The target is a diadenosine tetraphosphate (Ap4A) HIT family hydrolase from Marinomonas.

Target sequence: MFELDAVLQKDSVLIGDLKLCQVRLINNRNAPWVILVPKRAYVEEIHQLDHSDRIQLMAESCLMAETMQDLFSPDKLNVAAIGNKVRQLHLHHVARFEADECWPEPVWGKISSKHYSDQELADILQKFKRLLGDELIEPCNG

Starting minibinder sequence: GPPLSPASERRRAEIFEQILQLKRELAAVKAALEASPDATEDDFEDAMDEHMRARSKLQEELSQVR

Computed backbone of the complex, before any changes:
Amino acid sequence: MFELDAVLQKDSVLIGDLKLCQVRLINNRNAPWVILVPKRAYVEEIHQLDHSDRIQLMAESCLMAETMQDLFSPDKLNVAAIGNKVRQLHLHHVARFEADECWPEPVWGKISSKHYSDQELADILQKFKRLLGDELIEPCNG
Amino acid sequence: GPPLSPASERRRAEIFEQILQLKRELAAVKAALEASPDATEDDFEDAMDEHMRARSKLQEELSQVR
Repeated sequence: MFELDAVLQKDSVLIGDLKLCQVRLINNRNAPWVILVPKRAYVEEIHQLDHSDRIQLMAESCLMAETMQDLFSPDKLNVAAIGNKVRQLHLHHVARFEADECWPEPVWGKISSKHYSDQELADILQKFKRLLGDELIEPCNG
Repeated sequence: GPPLSPASERRRAEIFEQILQLKRELAAVKAALEASPDATEDDFEDAMDEHMRARSKLQEELSQVR
């Protein structure tokens, strides 16, 4: 049974579900930052997904990259799986700007944390949901 | 970052809506091509190329207003 890691649940807000991944916004207004979490139990690395899931993961990653480009117009996207603390597979997508706090360094350990206000969250979540549109589906057990 | 002016916020909202419209138009064109027995791979490529060019122009404008 798939279960979201408690740290990921604590540190992020649900955007919605795609076919394979649960999509979550990291709650830090200093960097637009999304994770894709494949809804598969006991998966810690990409190669542990079966072949069709690997293809689906890449398709959903590209969909997310397009969505973040539309929404944030970043100078670059950073895409990474970094599981040293949270072993459950989660694929980061971070919108980067030349003016951000730590350009050109990766954000890990380099940016301050500040939560979105309730209004900021509502606005950004609505925009994600509008851009993703029919790609968002009902949760499997929900 | 610093807050955008009200004019910049309005223009960004307009561009966002235009991007949404382009995505709807592409979906409609693809559906029409799928329904056409005469449609070719070139027709799908042309539709995608036109969409990407229009979207890129809007994304570029959006980056100038951020």

All structures were generated computationally, and all effects on binding were predicted from them rather than measured.

## Variant 1

In the model, Phe16 to Tyr and Leu20 to Met, both in the binder's first helix, appeared to leave it worse at binding the target. Neither this variant nor the starting design could be placed reliably on the target, so no contacts explained the result. The starting design remained the current lead.

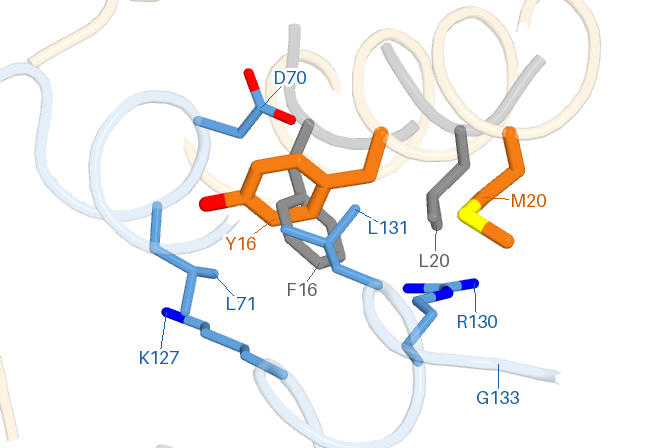
Phe16 to Tyr and Leu20 to Met, with old side chains in gray, new ones in orange and target residues, including Leu71, Lys127, Arg130 and Leu131, in blue. Here and below, any dashes link polar atoms that lie close in one sampled model; a bond that most other predictions lack is treated as absent in the text.

## Variant 2

Phe16 to Leu, Glu17 to Asp and Leu20 to Val in the first helix, with Arg66 to Gln at the C-terminus, loosened the binder's predicted hold. The three helix substitutions all reduced side-chain size, but the binding position remained uncertain and the cause could not be traced. The variant was dropped.

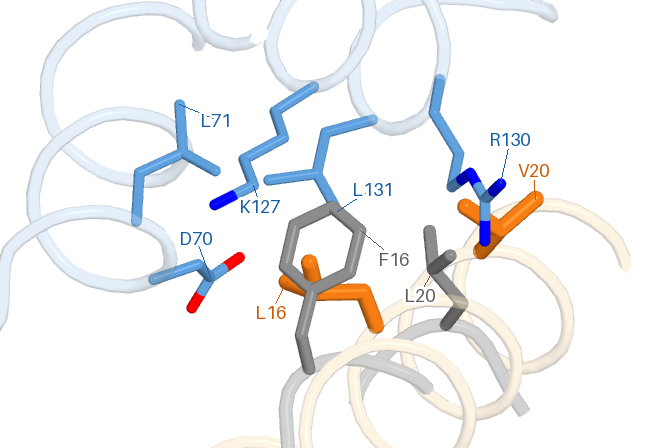
Phe16 to Leu and Leu20 to Val, with target Leu71, Lys127, Arg130 and Leu131.

## Variant 3

The computed effect of Phe16 to Tyr, Leu20 to Arg, Lys57 to Arg and Gln59 to Arg was unfavorable for binding. Both binder helices gained positive charge, yet no dependable interface emerged to interpret. The starting design stayed.

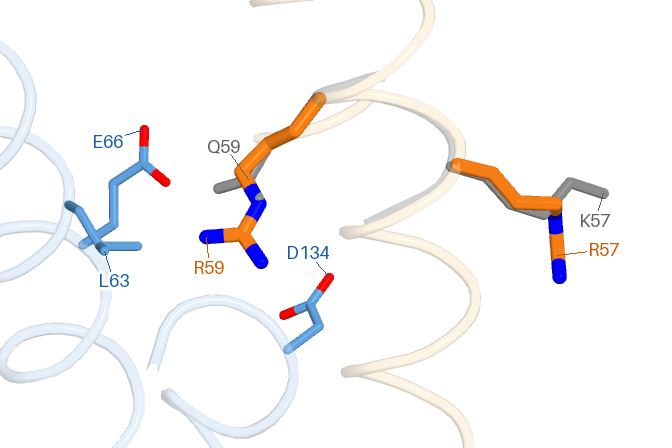
Gln59 to Arg and Lys57 to Arg, with the old binder laid onto the new pose beside target Leu63, Glu66 and Asp134.

## Variant 4

With Arg12 to Phe, Ala13 to Leu and Leu20 to Val swapped in, the design ended up a stronger predicted binder and became the current lead. Its first helix now had a defined place: Phe12 lay against target Lys127, Leu13 grazed the same lysine, and Val20 rested on target Arg130.

Lysine and arginine have long hydrocarbon stems beneath their charged tips, which plausibly suited the more hydrophobic helix face. No single substitution could be credited.

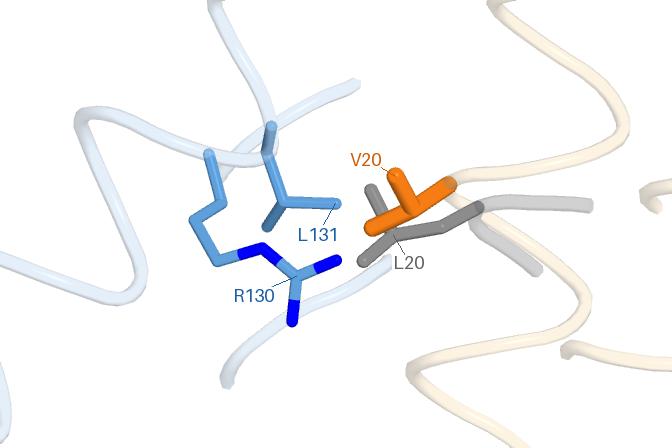
Leu20 to Val, with target Arg130 and Leu131.

## Variant 5

Under Phe16 to Leu and Ser63 to Ala, modelled binding was better, and both were carried forward. Phe16 had contacted target Lys127, Arg130 and Leu131, whereas Leu16 sat among target Leu71, Lys127 and Leu131. Binder position 63, in the second helix, only brushed target Ser73 before and after.

Elsewhere, binder Phe12 reached target Leu71, while Glu9 formed a salt bridge with target Lys127 and Leu13 settled against it. Binder Lys23 lost its salt bridge to target Asp70 and its packing with target Leu131, and binder Arg55 its packing with target Glu66. The smaller leucine may have let the helix reseat, though it was not tested alone.

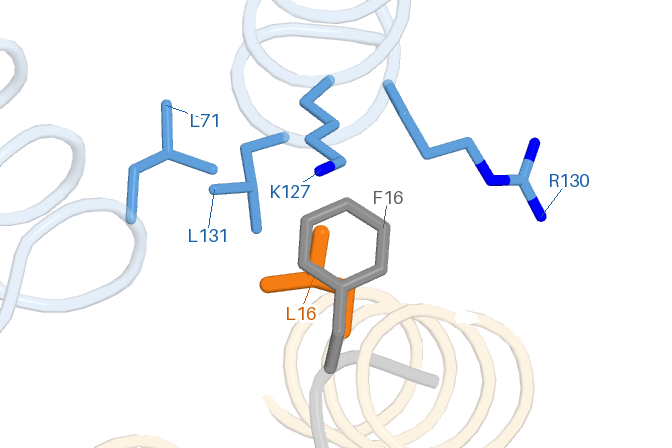
Phe16 to Leu, with target Leu71, Lys127, Arg130 and Leu131.

## Variant 6

With Leu16 to Ile, Val20 to Arg and Gln59 to Asn, expected affinity sank far below the current lead's, and the binder's placement became uncertain. Val20 had lain against target Arg130 and Leu131, so an arginine there may have met crowding and like charge. Isoleucine branches closer to the backbone than leucine, and asparagine may have been too short to keep Gln59's hydrogen bond to target Asp70.

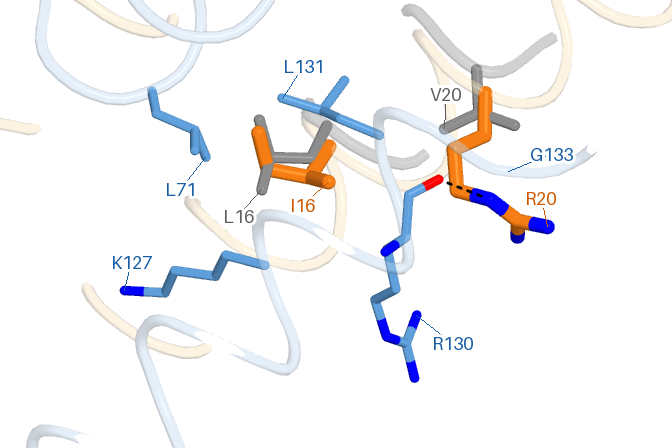
Val20 to Arg and Leu16 to Ile, with target Leu71, Lys127, Arg130 and Leu131.

## Variant 7

In the model, Ala54 to Lys appeared to leave the binder no better or worse at binding. Neither side chain at this second-helix position made a lasting contact with the target, which probably explained the indifference. The current lead kept Ala54.

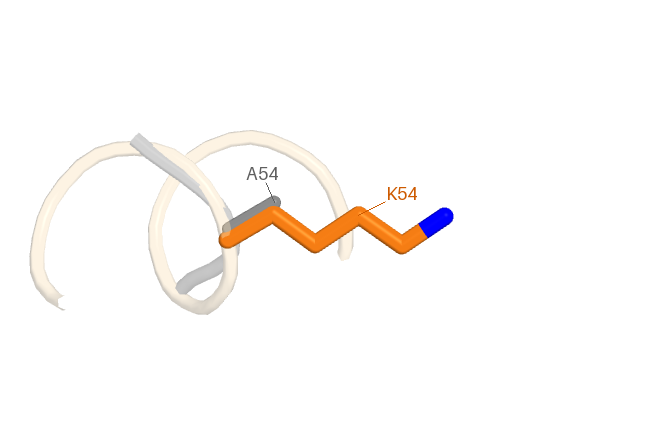
Ala54 to Lys, with no target residue close enough to be drawn.

## Variant 8

Glu17 to Tyr and Arg66 to Thr left the predicted hold looser than the current lead's. Glu17 had formed a salt bridge with target Arg130. Arg66 had hydrogen-bonded to the target's Leu71 backbone and Ser73 while leaning on its Phe72. Neither replacement engaged the target consistently, and binder Val20 also lost contact with target Arg130. Either substitution could have caused the decline.

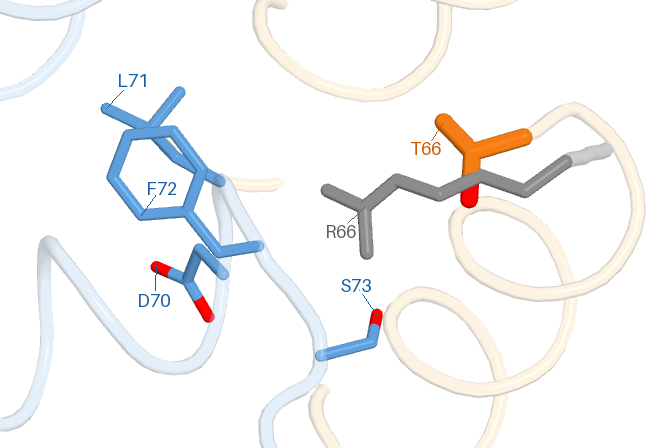
Arg66 to Thr, with target Leu71, Phe72 and Ser73.

## Variant 9

Arg66 to Trp alone had an unfavorable effect on computed binding. Tryptophan merely skimmed target Leu71, Phe72 and Ser73, without arginine's hydrogen bonds. In this design, aromatic bulk seemed a poor replacement for a flexible hydrogen-bond donor, and Arg66 stayed.

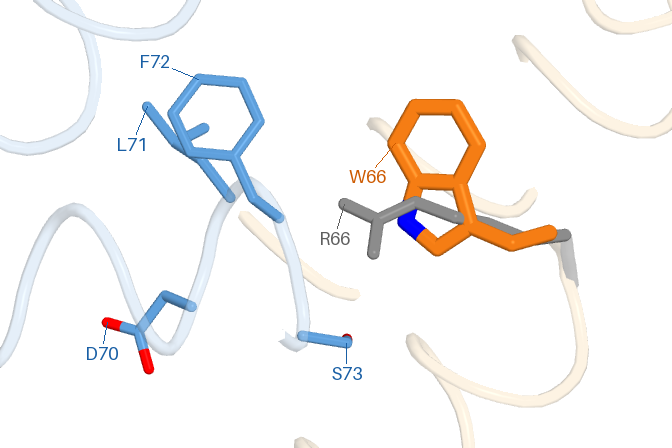
Arg66 to Trp, with target Leu71, Phe72 and Ser73.

## Variant 10

Swapping in Phe12 to Glu, Ile19 to Ser, Leu62 to Arg and Arg66 to Asn gave a far weaker predicted binder with no reliable placement. In the current lead, Phe12 covered target Leu71 and Lys127, Ile19 met target Asp70 and Leu131, and Leu62 also met target Asp70. Making all three polar probably dismantled much of the hydrophobic face, while Arg66's hydrogen bonds were put at risk too.

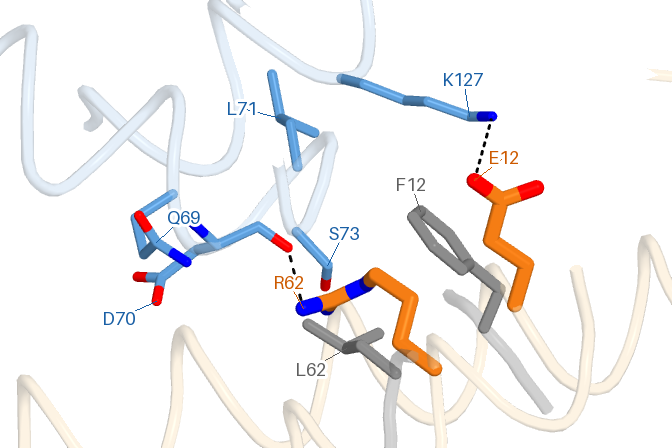
Leu62 to Arg and Phe12 to Glu, with target Asp70, Leu71 and Lys127.

## Variant 11

Under Leu16 to Met, Arg55 to Gln and Gln59 to His, modelled binding was far worse and the interface was no longer well defined. Arg55 had formed salt bridges with target Glu66 and Asp70, and Gln59 had hydrogen-bonded to that aspartate. Neutral glutamine cannot form salt bridges, so the second helix may have lost its anchor, although altered packing at binder position 16 could also have contributed.

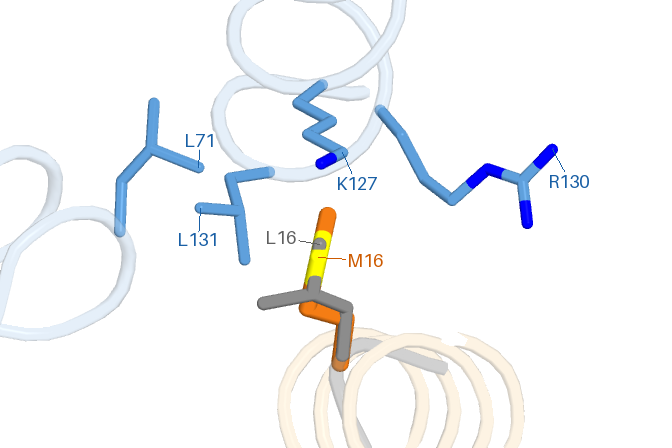
Leu16 to Met, with target Leu71, Lys127, Arg130 and Leu131.

## Variant 12

The Glu17 to Asp variant's expected affinity rose above the current lead's, and it took over that role. Aspartate kept the salt bridge to target Arg130 with a side chain one carbon shorter. Binder Leu13 and Leu16 gained packing against that arginine as Val20 lost it, suggesting that the shorter link drew it toward the leucines.

Asp17, Leu16 and Val20 had all appeared in the unsuccessful variant 2, which lacked Phe12 and Leu13 and carried Gln66. Their value probably depended on the surrounding sequence.

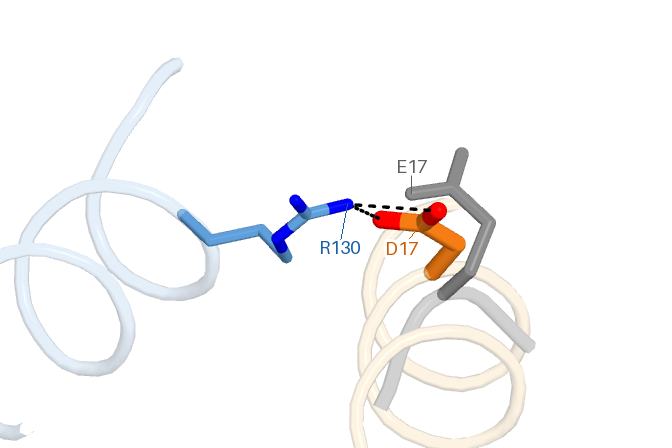
Glu17 to Asp, with target Arg130.

## Variant 13

In the model, Phe12 to Glu and Arg66 to Asn appeared to leave the binder far worse at binding. Glu12 still lay against target Lys127 and added a salt bridge to it, but no longer covered target Leu71. Binder Glu9 lost its own bridge to that lysine, Leu13 its packing there, and Lys23 its hydrogen bond to the target's Leu131 backbone.

Arg66 made only glancing contact in the current lead, as did Asn66 here, so losing the phenyl ring was the likelier cause.

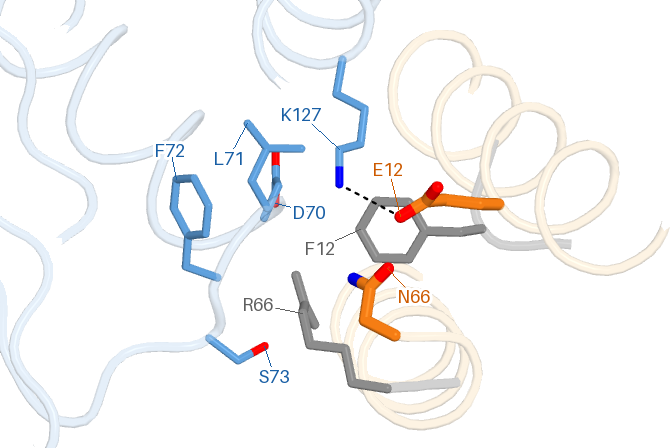
Phe12 to Glu and Arg66 to Asn, with target Leu71, Ser73 and Lys127.

## Variant 14

Leu13 to Asp, Arg24 to Pro and Leu62 to Tyr left the predicted hold far looser, with no trustworthy binding position. Leu13 had rested on target Lys127 and Arg130, and Arg24 had formed a salt bridge with target Asp134. Besides the loss of those side chains, proline may have distorted the first helix, and tyrosine may have crowded target Asp70 where Leu62 had fitted.

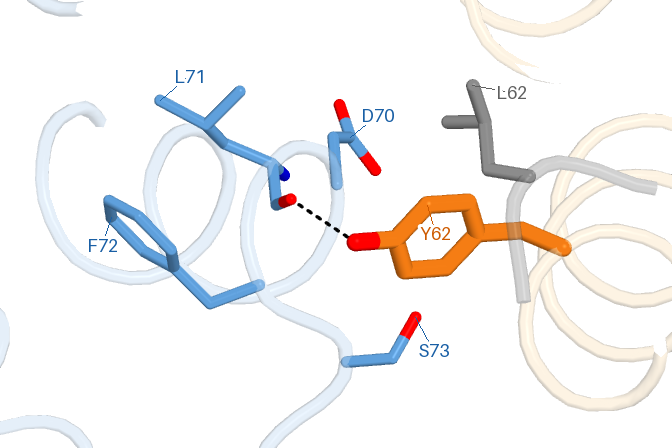
Leu62 to Tyr, with target Asp70, Leu71, Phe72 and Ser73.

## Variant 15

The computed effect of Leu13 to Ala, Ile19 to Asn and Arg66 to Phe was strongly unfavorable for binding, and the variant could not be placed with confidence. Alanine probably offered too little surface to target Lys127 and Arg130, while asparagine put a polar amide where Ile19 had met target Asp70 and Leu131. The part played by Phe66 was unresolved.

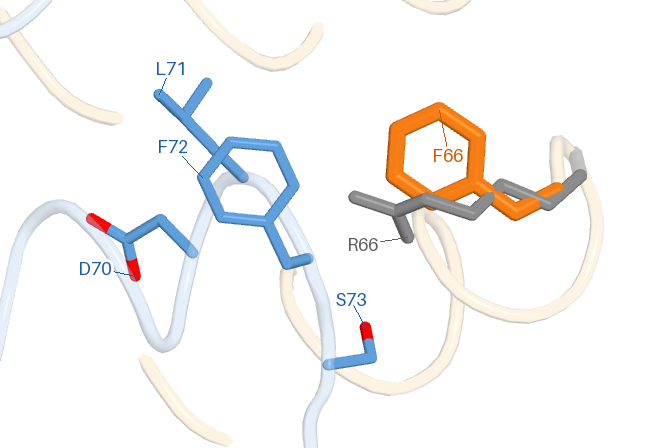
Arg66 to Phe, with the variant laid onto the earlier design's pose beside target Leu71, Phe72 and Ser73.

## Variant 16

With Phe12 to Tyr swapped in, the design ended up a far weaker predicted binder. The ring stayed against target Lys127, but packing with target Leu71 gave way to a hydrogen bond to that residue's backbone. The added hydroxyl may have displaced the ring, or cost more to strip of water than the bond repaid. Phe12 was retained.

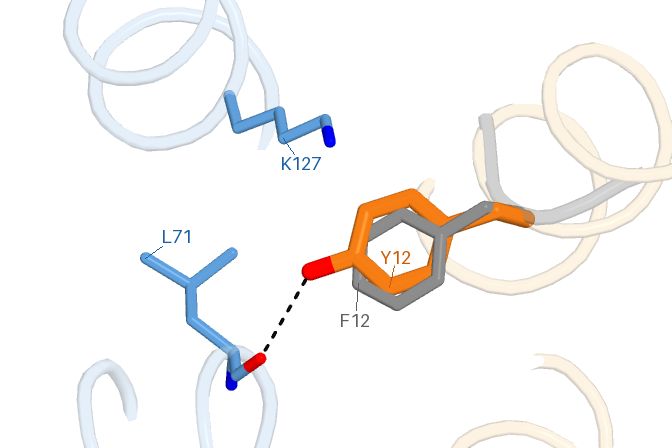
Phe12 to Tyr, with target Leu71 and Lys127.

## Variant 17

Under Phe44 to Tyr, Glu50 to Ser, Val65 to Ile and Arg66 to Thr, modelled binding was better, and all four were kept. The first three sat in the second helix, without persistent target contact before or after. Thr66 brushed target Ser73, where Arg66 had brushed target Leu71.

These contacts did not explain the gain. Thr66 may have been easier to accept than in variant 8 because Arg66 had already lost its hydrogen bonds.

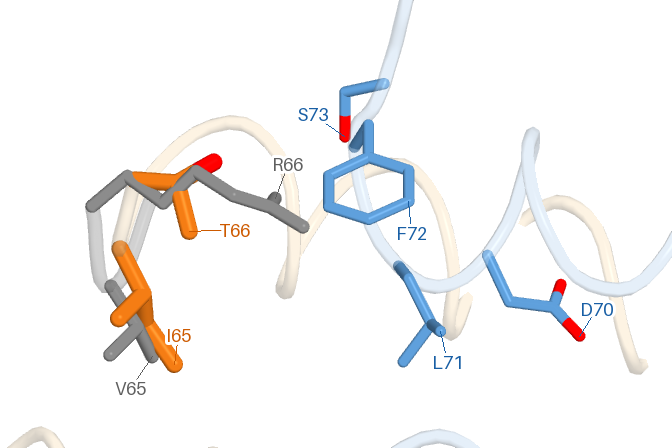
Arg66 to Thr and Val65 to Ile, with target Asp70, Leu71, Phe72 and Ser73.

## The final design

Variant 17 was the best overall, with far better predicted binding than the starting design. It combined its own substitutions with those of variants 4, 5 and 12.

Final sequence: GPPLSPASERRFLEILDQIVQLKRELAAVKAALEASPDATEDDYEDAMDSHMRARSKLQEELAQIT

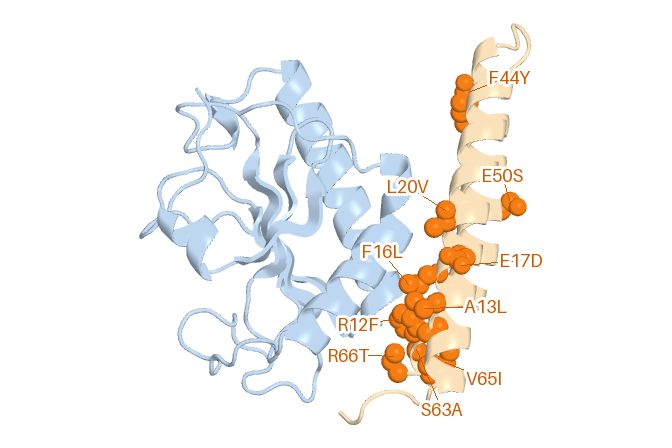
The whole final complex, with the target in pale blue, the binder in pale orange and side chains that differ from the start as orange spheres.

## What the predictions favored

The predictions favored a hydrophobic first-helix face of Phe12, Leu13, Leu16, Ile19 and Val20, laid across target Leu71, Lys127, Arg130 and Leu131. Complementary charges bordered it: Glu9 for target Lys127, the short Asp17 for target Arg130, Lys23 for target Glu135 and Arg24 for target Asp134. On the second helix, positively charged Arg55 paired with target Glu66 and Asp70, and that aspartate also received a hydrogen bond from Gln59 and packing from Leu62. Among these binder residues, only Phe12 and Asp17 were supported by single substitutions.

The predictions disfavored trading the packing of Phe12 for a polar contact, even when a new hydrogen bond or salt bridge formed. They also disfavored combinations that made the hydrophobic face polar, removed its bordering salt bridges or put proline in the first helix. Binder position 54 tolerated lysine, and the value of Arg66 seemed to depend on the rest of the design.